Scientist: The target is a bacterial NUDIX hydrolase, with this sequence: MSHKIGVIPFDISGDCIAVMFVTSQNRGSWILPKGDLKANETHKQGCKREAFEEAGVRGTLLTDFPMTVVIGKSNGINVENVLVTYYPLLVTKQVNKWPEDHKRERHWSPLNKVHKITERNDYLQLIKQFDAIAPWILEIAKHKKALLQA

The starting design is a 72-residue minibinder: MSEELLKMMIKRLKEFGKYIDEEFKKAKKRSSSEDDEAIYYQRISYDRIMRFLEKFLKKTFGEEIYRRFRRR

Here is the predicted structure of the unmutated complex.
């Protein structure tokens, strides 16, 4: 099974967390950015590259929070399973022009409303893992944002 | 940070551990060579999160206070 890296782009407002989804390349579903590591890339480097290429976002990757899930990927005929290690990325910059803006849309969803934008069990299981650690994610993000504003 | 925040974060750590244990149990029931690879990487990911959360709590509240609450 191939093993990819990916990001959960997120931001906070007060005690609320929102997650950014992007459309798949065929626009069939809302997904989270993922891709192959390039030769000699760290996970941090590959995740930041994919976040910018697919979602037009930059930020702080929380490398201590890997969440590995099996994602089903359609090739139009079959669904093949891929293993993806996702990391949260605290978005600090969002641009209006990015490499894949011509073939992808973006959508911010409150964490507790992700079930309204997707019925895919694979992404819902990932979001369940993220939600389970959300209190720590929120506290870490608040701290990092406070440092940026100082 | 307050003692109340420490208690909440310890409770959440235990709940996360229980959730992950249940997910591993489900994955073992489906056991195949492909499932074994997924379980292996999911375990590595879980262990990394748990190590970080423990270090974070020890650093934030002190090792003595953390161990007192963690033992419960």
């Amino acid at each position: 099974m191939s093993h990819k890296i990916g990001v959960i782009p997120f931001d906070i407002s007060g005690d609320c967390i929102a997650v950014m989804f992007v459309t798949s390349q065929n626009r069939g579903s809302w997904i989270l950015p993922k891709g192959d590591l390039k030769a000699n890339e760290t996970h941090k480097q590959g995740c930041k590259r994919e976040a910018f290429e697919e979602a037009g976002v930059r930020g702080t990757l929380l490398t201590d929070f890997p969440m590995t899930v099996v994602i089903g990927k359609s090739n139009g005929i079959n669904v093949e399973n891929v293993l993806v290690t996702y990391y949260p990325l605290l978005v600090t910059k969002q641009v209006n022009k990015w490499p894949e803006d011509h073939k992808r849309e973006r959508h911010w969803s409150p964490l507790n409303k992700v079930h309204k934008i997707t019925e895919r069990n694979d992404y819902l299981q990932l979001i369940k893992q993220f939600d389970a650690i959300a209190p720590w994610i929120l506290e870490i993000a608040k701290h990092k944002k406070a440092l940026l504003q100082a | 940070m307050s003692e109340e925040l420490l208690k909440m974060m310890i409770k959440r750590l235990k709940e996360f551990g229980k959730y992950i244990d249940e997910e591993f149990k489900k994955a073992k029931k489906r056991s195949s060579s492909e499932d074994d690879e997924a379980i292996y990487y999911q375990r590595i990911s879980y262990d990394r999160i748990m190590r970080f959360l423990e270090k974070f709590l020890k650093k934030t509240f002190g090792e003595e206070i953390y161990r007192r609450f963690r033992r419960r």

Where does it sit?

Colleague: Its first helix lies against the target's helical stretch around Pro135 and Trp136. Its second runs from there across the target's Thr63–Pro66 loop to strands carrying His3, Thr68 and Leu83. All structures and outcomes here are computed predictions, not laboratory measurements.

Scientist: What happens on swapping serine 45 to aspartate, in the second helix?

Colleague: That is predicted to strengthen binding. Ser45 rests against the target's Pro66 and hydrogen-bonds to Thr68. Asp45 does both and adds a hydrogen bond to the Thr68 backbone, probably because a carboxylate offers two accepting oxygens. This becomes the best design so far.

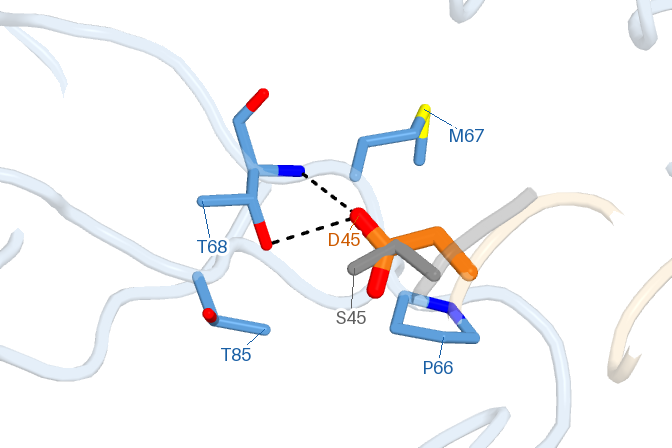
Serine 45 to aspartate near the target's Pro66 and Thr68, with the old side chain gray, the new one orange and target residues blue. Dashes in these pictures mark polar contacts in a single prediction; some don't hold up in repeat predictions, and the text doesn't count them.

Scientist: With Asp45 in place, what about alanine 38 to isoleucine, in the same helix?

Colleague: It is predicted to weaken binding sharply. Ala38 only grazes the target's Val70 and Leu83, and the variant has no reliable docked arrangement. Crowding is possible, but there are no new contacts to inspect. Alanine stays.

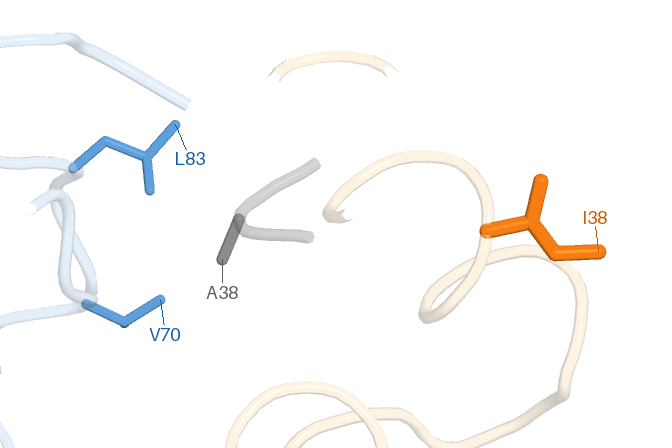
Alanine 38 to isoleucine, laid onto the earlier design's pose, beside the target's Val70 and Leu83.

Scientist: And alanine 38 to lysine?

Colleague: That is expected to hurt, though less. Lys38 lies more fully against the target's Val70 and Leu83, but a long, charged side chain may suit those nonpolar neighbors poorly. The swap is dropped.

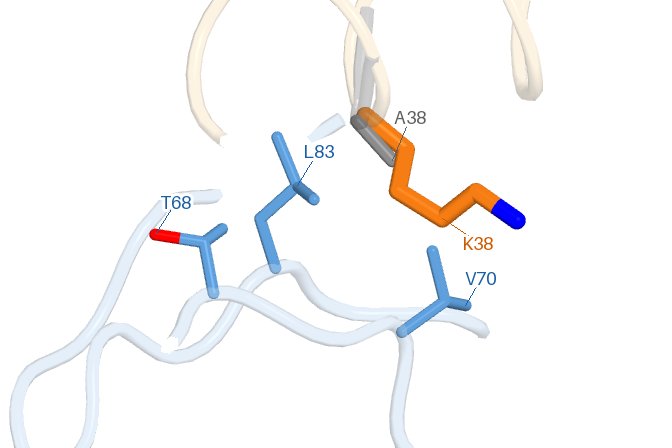
Alanine 38 to lysine, with the target's Thr68, Val70 and Leu83.

Scientist: The next step combines tyrosine 41 to histidine, aspartate 45 to leucine and phenylalanine 52 to tyrosine, all in the second helix.

Colleague: The set is predicted to be very harmful, and is discarded. No dependable complex emerges. Leucine cannot make Asp45's hydrogen bonds, and tyrosine adds a hydroxyl where Phe52 meets the target's Asp64, Phe65 and Ile140. Histidine shrinks the ring facing the target's His3, Thr68 and Leu83. The blame can't be divided.

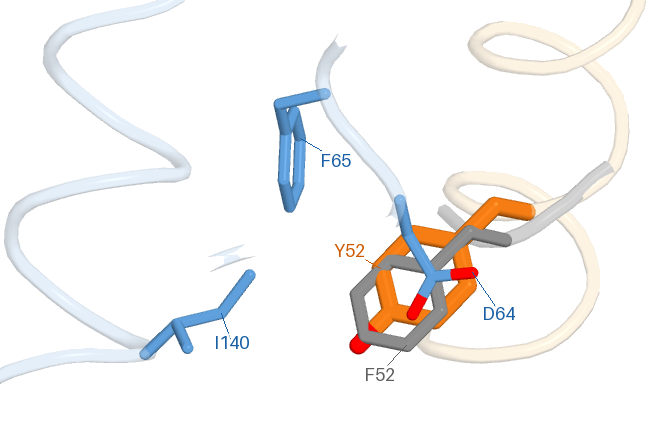
Phenylalanine 52 to tyrosine, with the target's Asp64, Phe65 and Ile140.

Scientist: How about methionine 9 to proline in the first helix, with glutamate 34 to aspartate and tyrosine 41 to phenylalanine?

Colleague: These are expected to hurt badly, so none is kept. The binder's placement becomes uncertain. Met9 sits against the target's Trp136 and Glu139, and proline could disrupt its helix. Aspartate may be too short for Glu34's hydrogen bond to the target's Asn81, and position 41 loses its hydroxyl. Any could contribute.

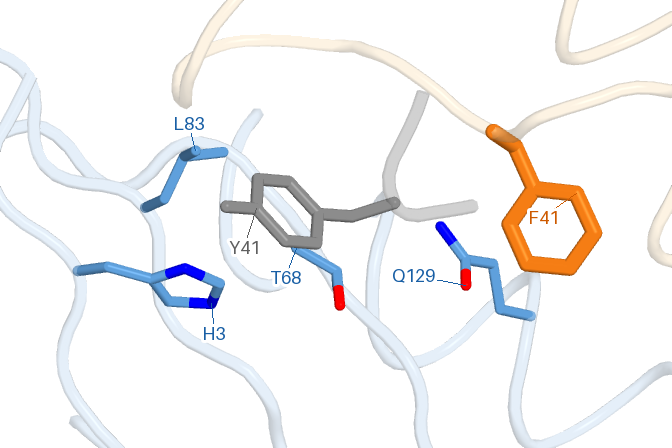
Tyrosine 41 to phenylalanine, laid onto the earlier design's pose, near the target's His3, Thr68 and Leu83.

Scientist: What does leucine 53 to phenylalanine do, late in the second helix?

Colleague: It is predicted to weaken binding. Leu53 nestles against the target's Phe65 and Trp136. The ring keeps both and reaches Ile133, but the binder's Phe56 loses the target's Ile140. The extra bulk may displace neighboring side chains, and leucine stays.

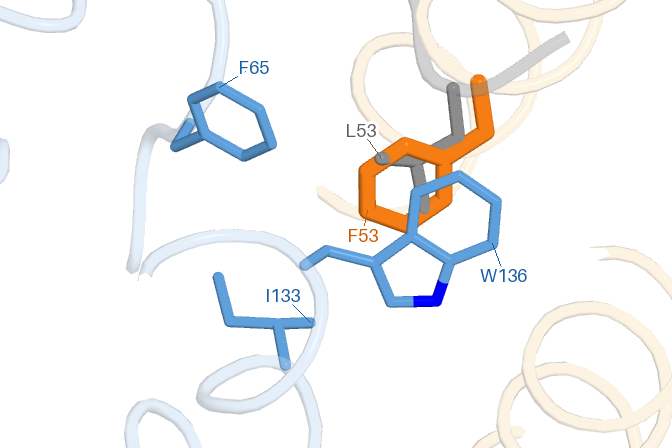
Leucine 53 to phenylalanine among the target's Phe65, Ile133 and Trp136.

Scientist: Suppose we swap alanine 38 to valine.

Colleague: That is predicted to be harmless, with no clear gain. Valine turns alanine's light touch into contact with the target's Thr68, Val69, Val70 and Leu83, while the binder's Phe56 trades Ile140 for Trp136. A modest side chain seems to fit here, but more contact need not mean a better design. Ala38 remains.

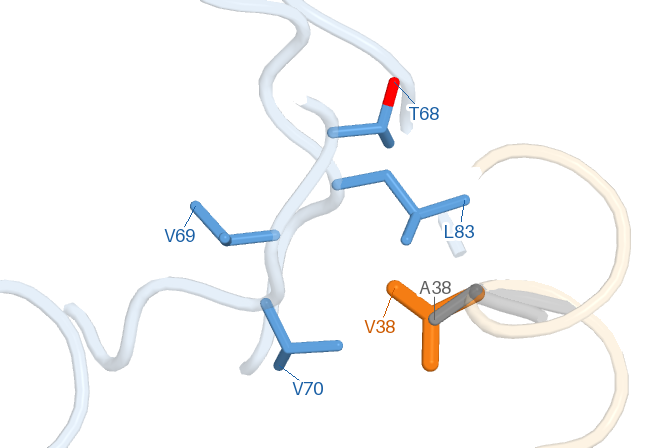
Alanine 38 to valine, with the target's Thr68, Val69, Val70 and Leu83.

Scientist: What about arginine 12 to lysine in the first helix, plus glutamate 37 to glutamine and tyrosine 41 to histidine in the second?

Colleague: Together they are predicted to be helpful. Arg12 lies against the target's Pro135 and Trp136, whereas Lys12 meets Ala132 and Asp131, forming a salt bridge and a backbone hydrogen bond with the latter. Gln37 gives up glutamate's contact with the target's Leu83 and just brushes its Met1. His41 keeps tyrosine's partners. The new charge pair is a plausible cause, though no swap is isolated. All three join Asp45 in the best design so far.

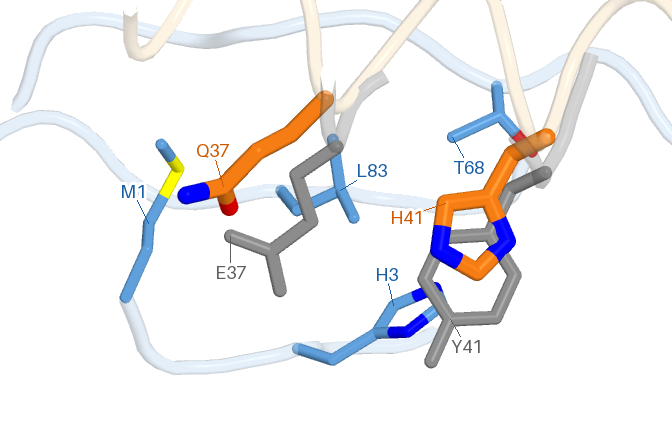
Tyrosine 41 to histidine and glutamate 37 to glutamine, with the target's Met1, His3, Thr68 and Leu83.

Scientist: From there, how do aspartate 35 to threonine, arginine 48 to lysine and leucine 53 to methionine fare, along the second helix?

Colleague: The combination is expected to hurt. Thr35 loses aspartate's faint contact with the target's Val70. Lys48 keeps arginine's contacts with the target's Thr63 backbone and Pro66, but not its salt bridge to Asp64. Met53 retains leucine's partners, yet the binder's Leu6 and Ile10 leave the target's Trp136. Several losses may add up, and nothing carries forward.

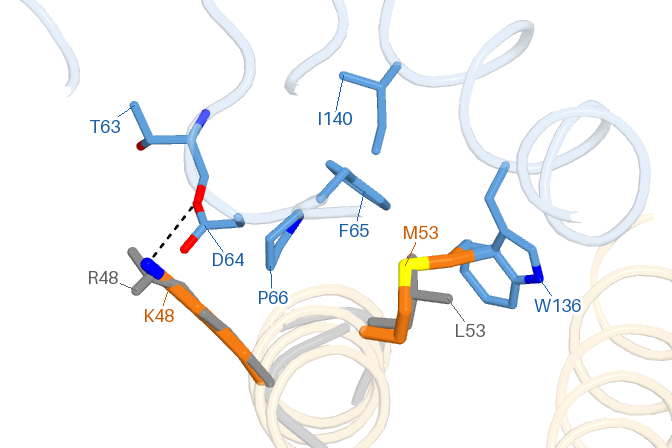
Arginine 48 to lysine and leucine 53 to methionine near the target's Thr63, Asp64, Phe65 and Trp136.

Scientist: Now take phenylalanine 16 to tyrosine, leucine 53 to methionine and isoleucine 65 to leucine, one in each helix.

Colleague: This step is predicted to weaken binding and is set aside. Phe16 touches the target's Gln129 and Ala132, while Tyr16 shifts to Ala132 and Ile133. Met53 still meets the target's Phe65 and Trp136, and the binder's position 65 makes no lasting contact either way. The binder's Leu6 loses Trp136 and Met9 loses Pro135, suggesting a less snug first helix.

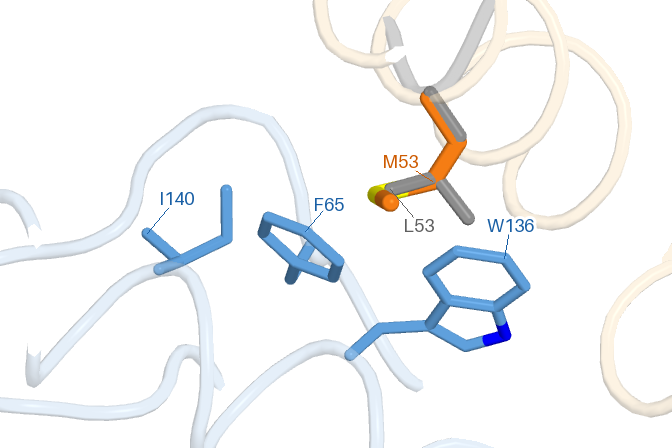
Leucine 53 to methionine beside the target's Phe65, Trp136 and Ile140.

Scientist: And methionine 9 to phenylalanine, isoleucine 49 to threonine and leucine 53 to methionine?

Colleague: Those are predicted to be harmful, and aren't adopted. Phe9 keeps the target's Trp136 but exchanges Pro135 for Glu139. Thr49 keeps the target's Phe65, trades Ile133 for Trp136 and hydrogen-bonds to the Asp64 backbone. Met53 holds its partners, while the binder's Leu6 and Ile10 lose Trp136. Met53 recurs in these setbacks, but never alone, so it is only a suspect.

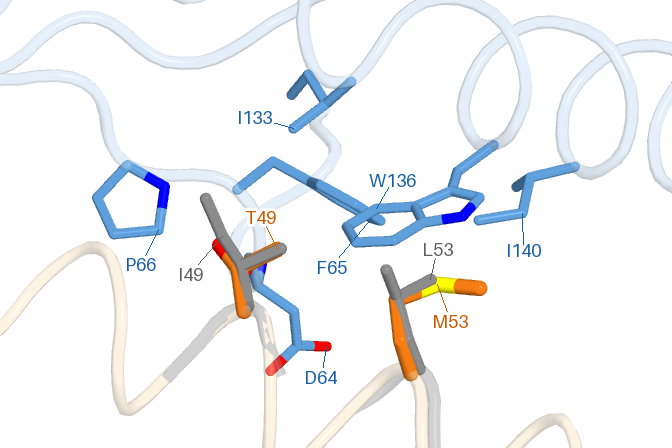
Isoleucine 49 to threonine and leucine 53 to methionine, with the target's Asp64, Phe65, Ile133 and Trp136.

Scientist: What comes of leucine 13 to isoleucine, glutamate 34 to asparagine and arginine 48 to tyrosine?

Colleague: Predicted binding is about unchanged. Position 13 moves from the target's Trp136 to Ile133, and Asn34 loses the hydrogen bond to Asn81. Tyr48 lies against the target's Asp64 and Pro66 without arginine's salt bridge or hydrogen bond. Those polar links seem dispensable in this combination, perhaps offset by new packing. The best design so far stands.

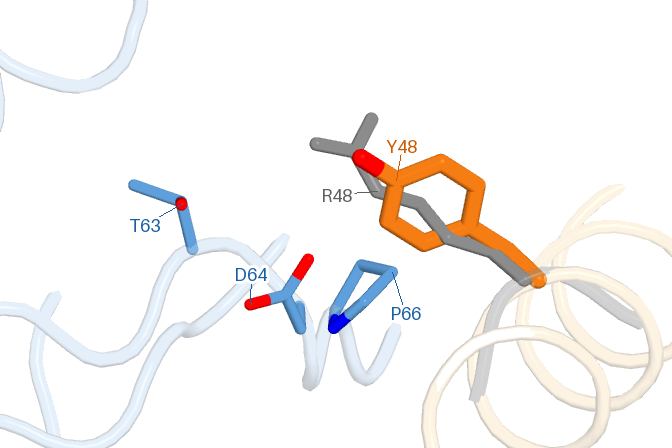
Arginine 48 to tyrosine, with the target's Thr63, Asp64 and Pro66.

Scientist: What about isoleucine 49 to threonine alone?

Colleague: By itself it is predicted to be harmless, though no improvement, so isoleucine stays. Threonine keeps the target's Phe65, and its hydrogen bond to the Asp64 backbone may compensate for losing Ile133. That points to Phe9, Met53 or the combination as the trouble in the earlier trio.

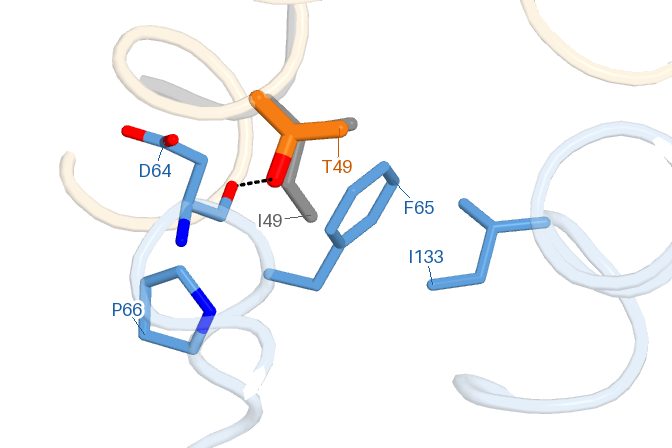
Isoleucine 49 to threonine near the target's Asp64, Phe65 and Ile133.

Scientist: How does alanine 38 to isoleucine fare with Lys12, Gln37 and His41 present?

Colleague: It is expected to hurt, though less severely than before. Ile38 contacts only the target's Val70, while the binder's Gln42 loses Gln129 and Leu6 loses Trp136. With valine tolerated and lysine unfavorable, limited room is a reasonable inference. Alanine is retained.

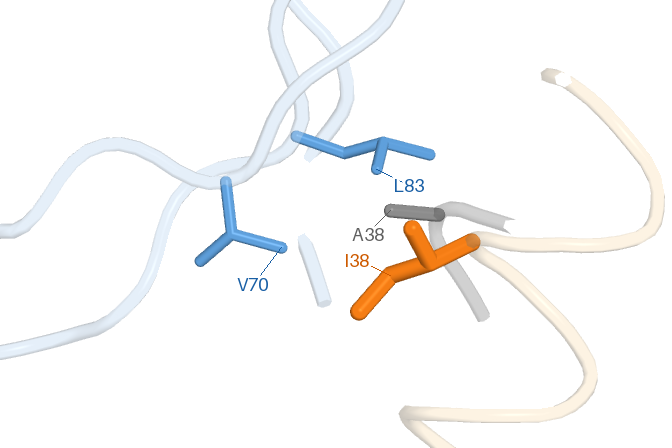
Alanine 38 to isoleucine beside the target's Val70 and Leu83.

Scientist: Consider methionine 9 to phenylalanine, glutamate 34 to glutamine and phenylalanine 52 to leucine.

Colleague: A large weakening of binding is predicted, so they are dropped. No trustworthy arrangement remains to examine. The swaps put a rigid ring where Met9 meets the target's Pro135 and Trp136, remove a charge near Asn81, and take away the ring against Phe65 and Ile140. Their separate effects are unknown.

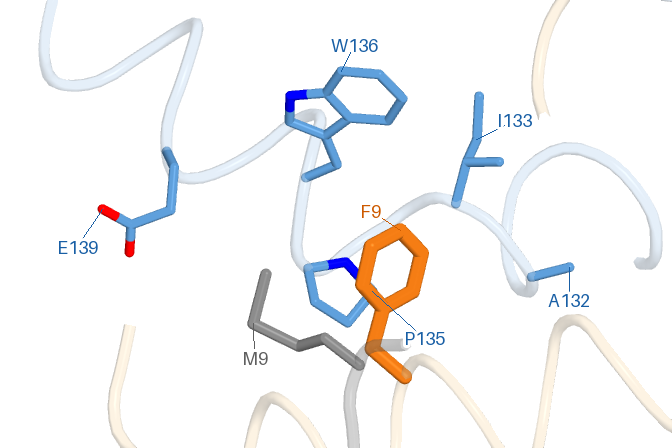
Methionine 9 to phenylalanine near the target's Pro135, Trp136 and Glu139.

Scientist: And lysine 25 to aspartate, in the first helix?

Colleague: It is predicted to be neutral. Neither side chain makes lasting contact with the target, which probably explains why reversing the charge matters so little. Lysine stays.

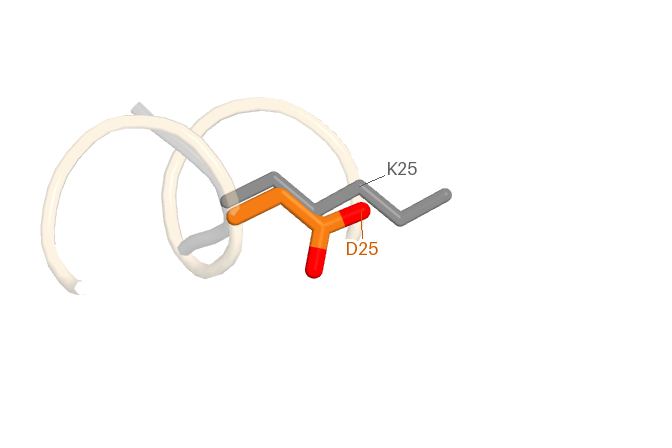
Lysine 25 to aspartate, with no target residue close enough to be drawn.

Scientist: Which design comes out best overall?

Colleague: The one carrying Lys12, Gln37, His41 and Asp45. It is predicted to bind far better than the start, with a confidently modelled interface. Its sequence is: MSEELLKMMIKKLKEFGKYIDEEFKKAKKRSSSEDDQAIYHQRIDYDRIMRFLEKFLKKTFGEEIYRRFRRR

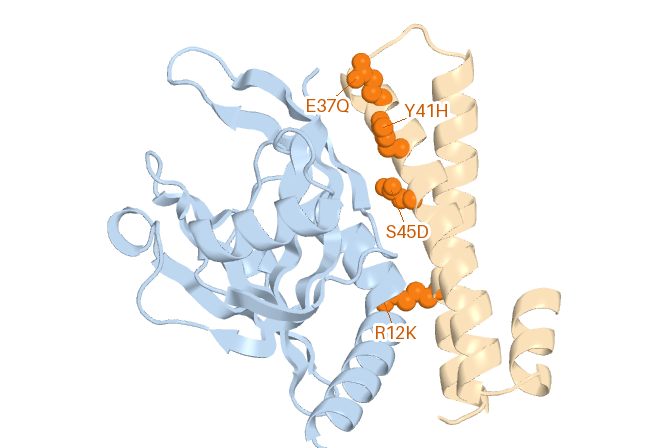
The final complex, with the target pale blue, the binder pale orange and side chains that differ from the start as orange spheres.

Scientist: So what does this target want from a binder?

Colleague: The predictions favor nonpolar cover for the target's Trp136, Phe65 and Ile140, supplied by the binder's Leu6, Met9, Ile10, Leu13, Ile49, Phe52, Leu53, Phe56, Leu57 and Phe69. Beside that patch, they favor hydrogen bonds to the target's Thr68, made by the binder's Gln42 and Asp45, and aspartate is the one swap that helps on its own. Lys12 pairing with the target's Asp131 and His41 against its His3 and Leu83 are favored as a package with Gln37.

The binder's position 49 accepts threonine, and 13, 34 and 48 tolerate one joint change. The predictions favor keeping position 38 small, with alanine or valine, and avoiding isoleucine or lysine there and phenylalanine at 53. Methionine at 53 and replacements for Met9 or Phe52 also call for caution, though that evidence comes only from combined swaps.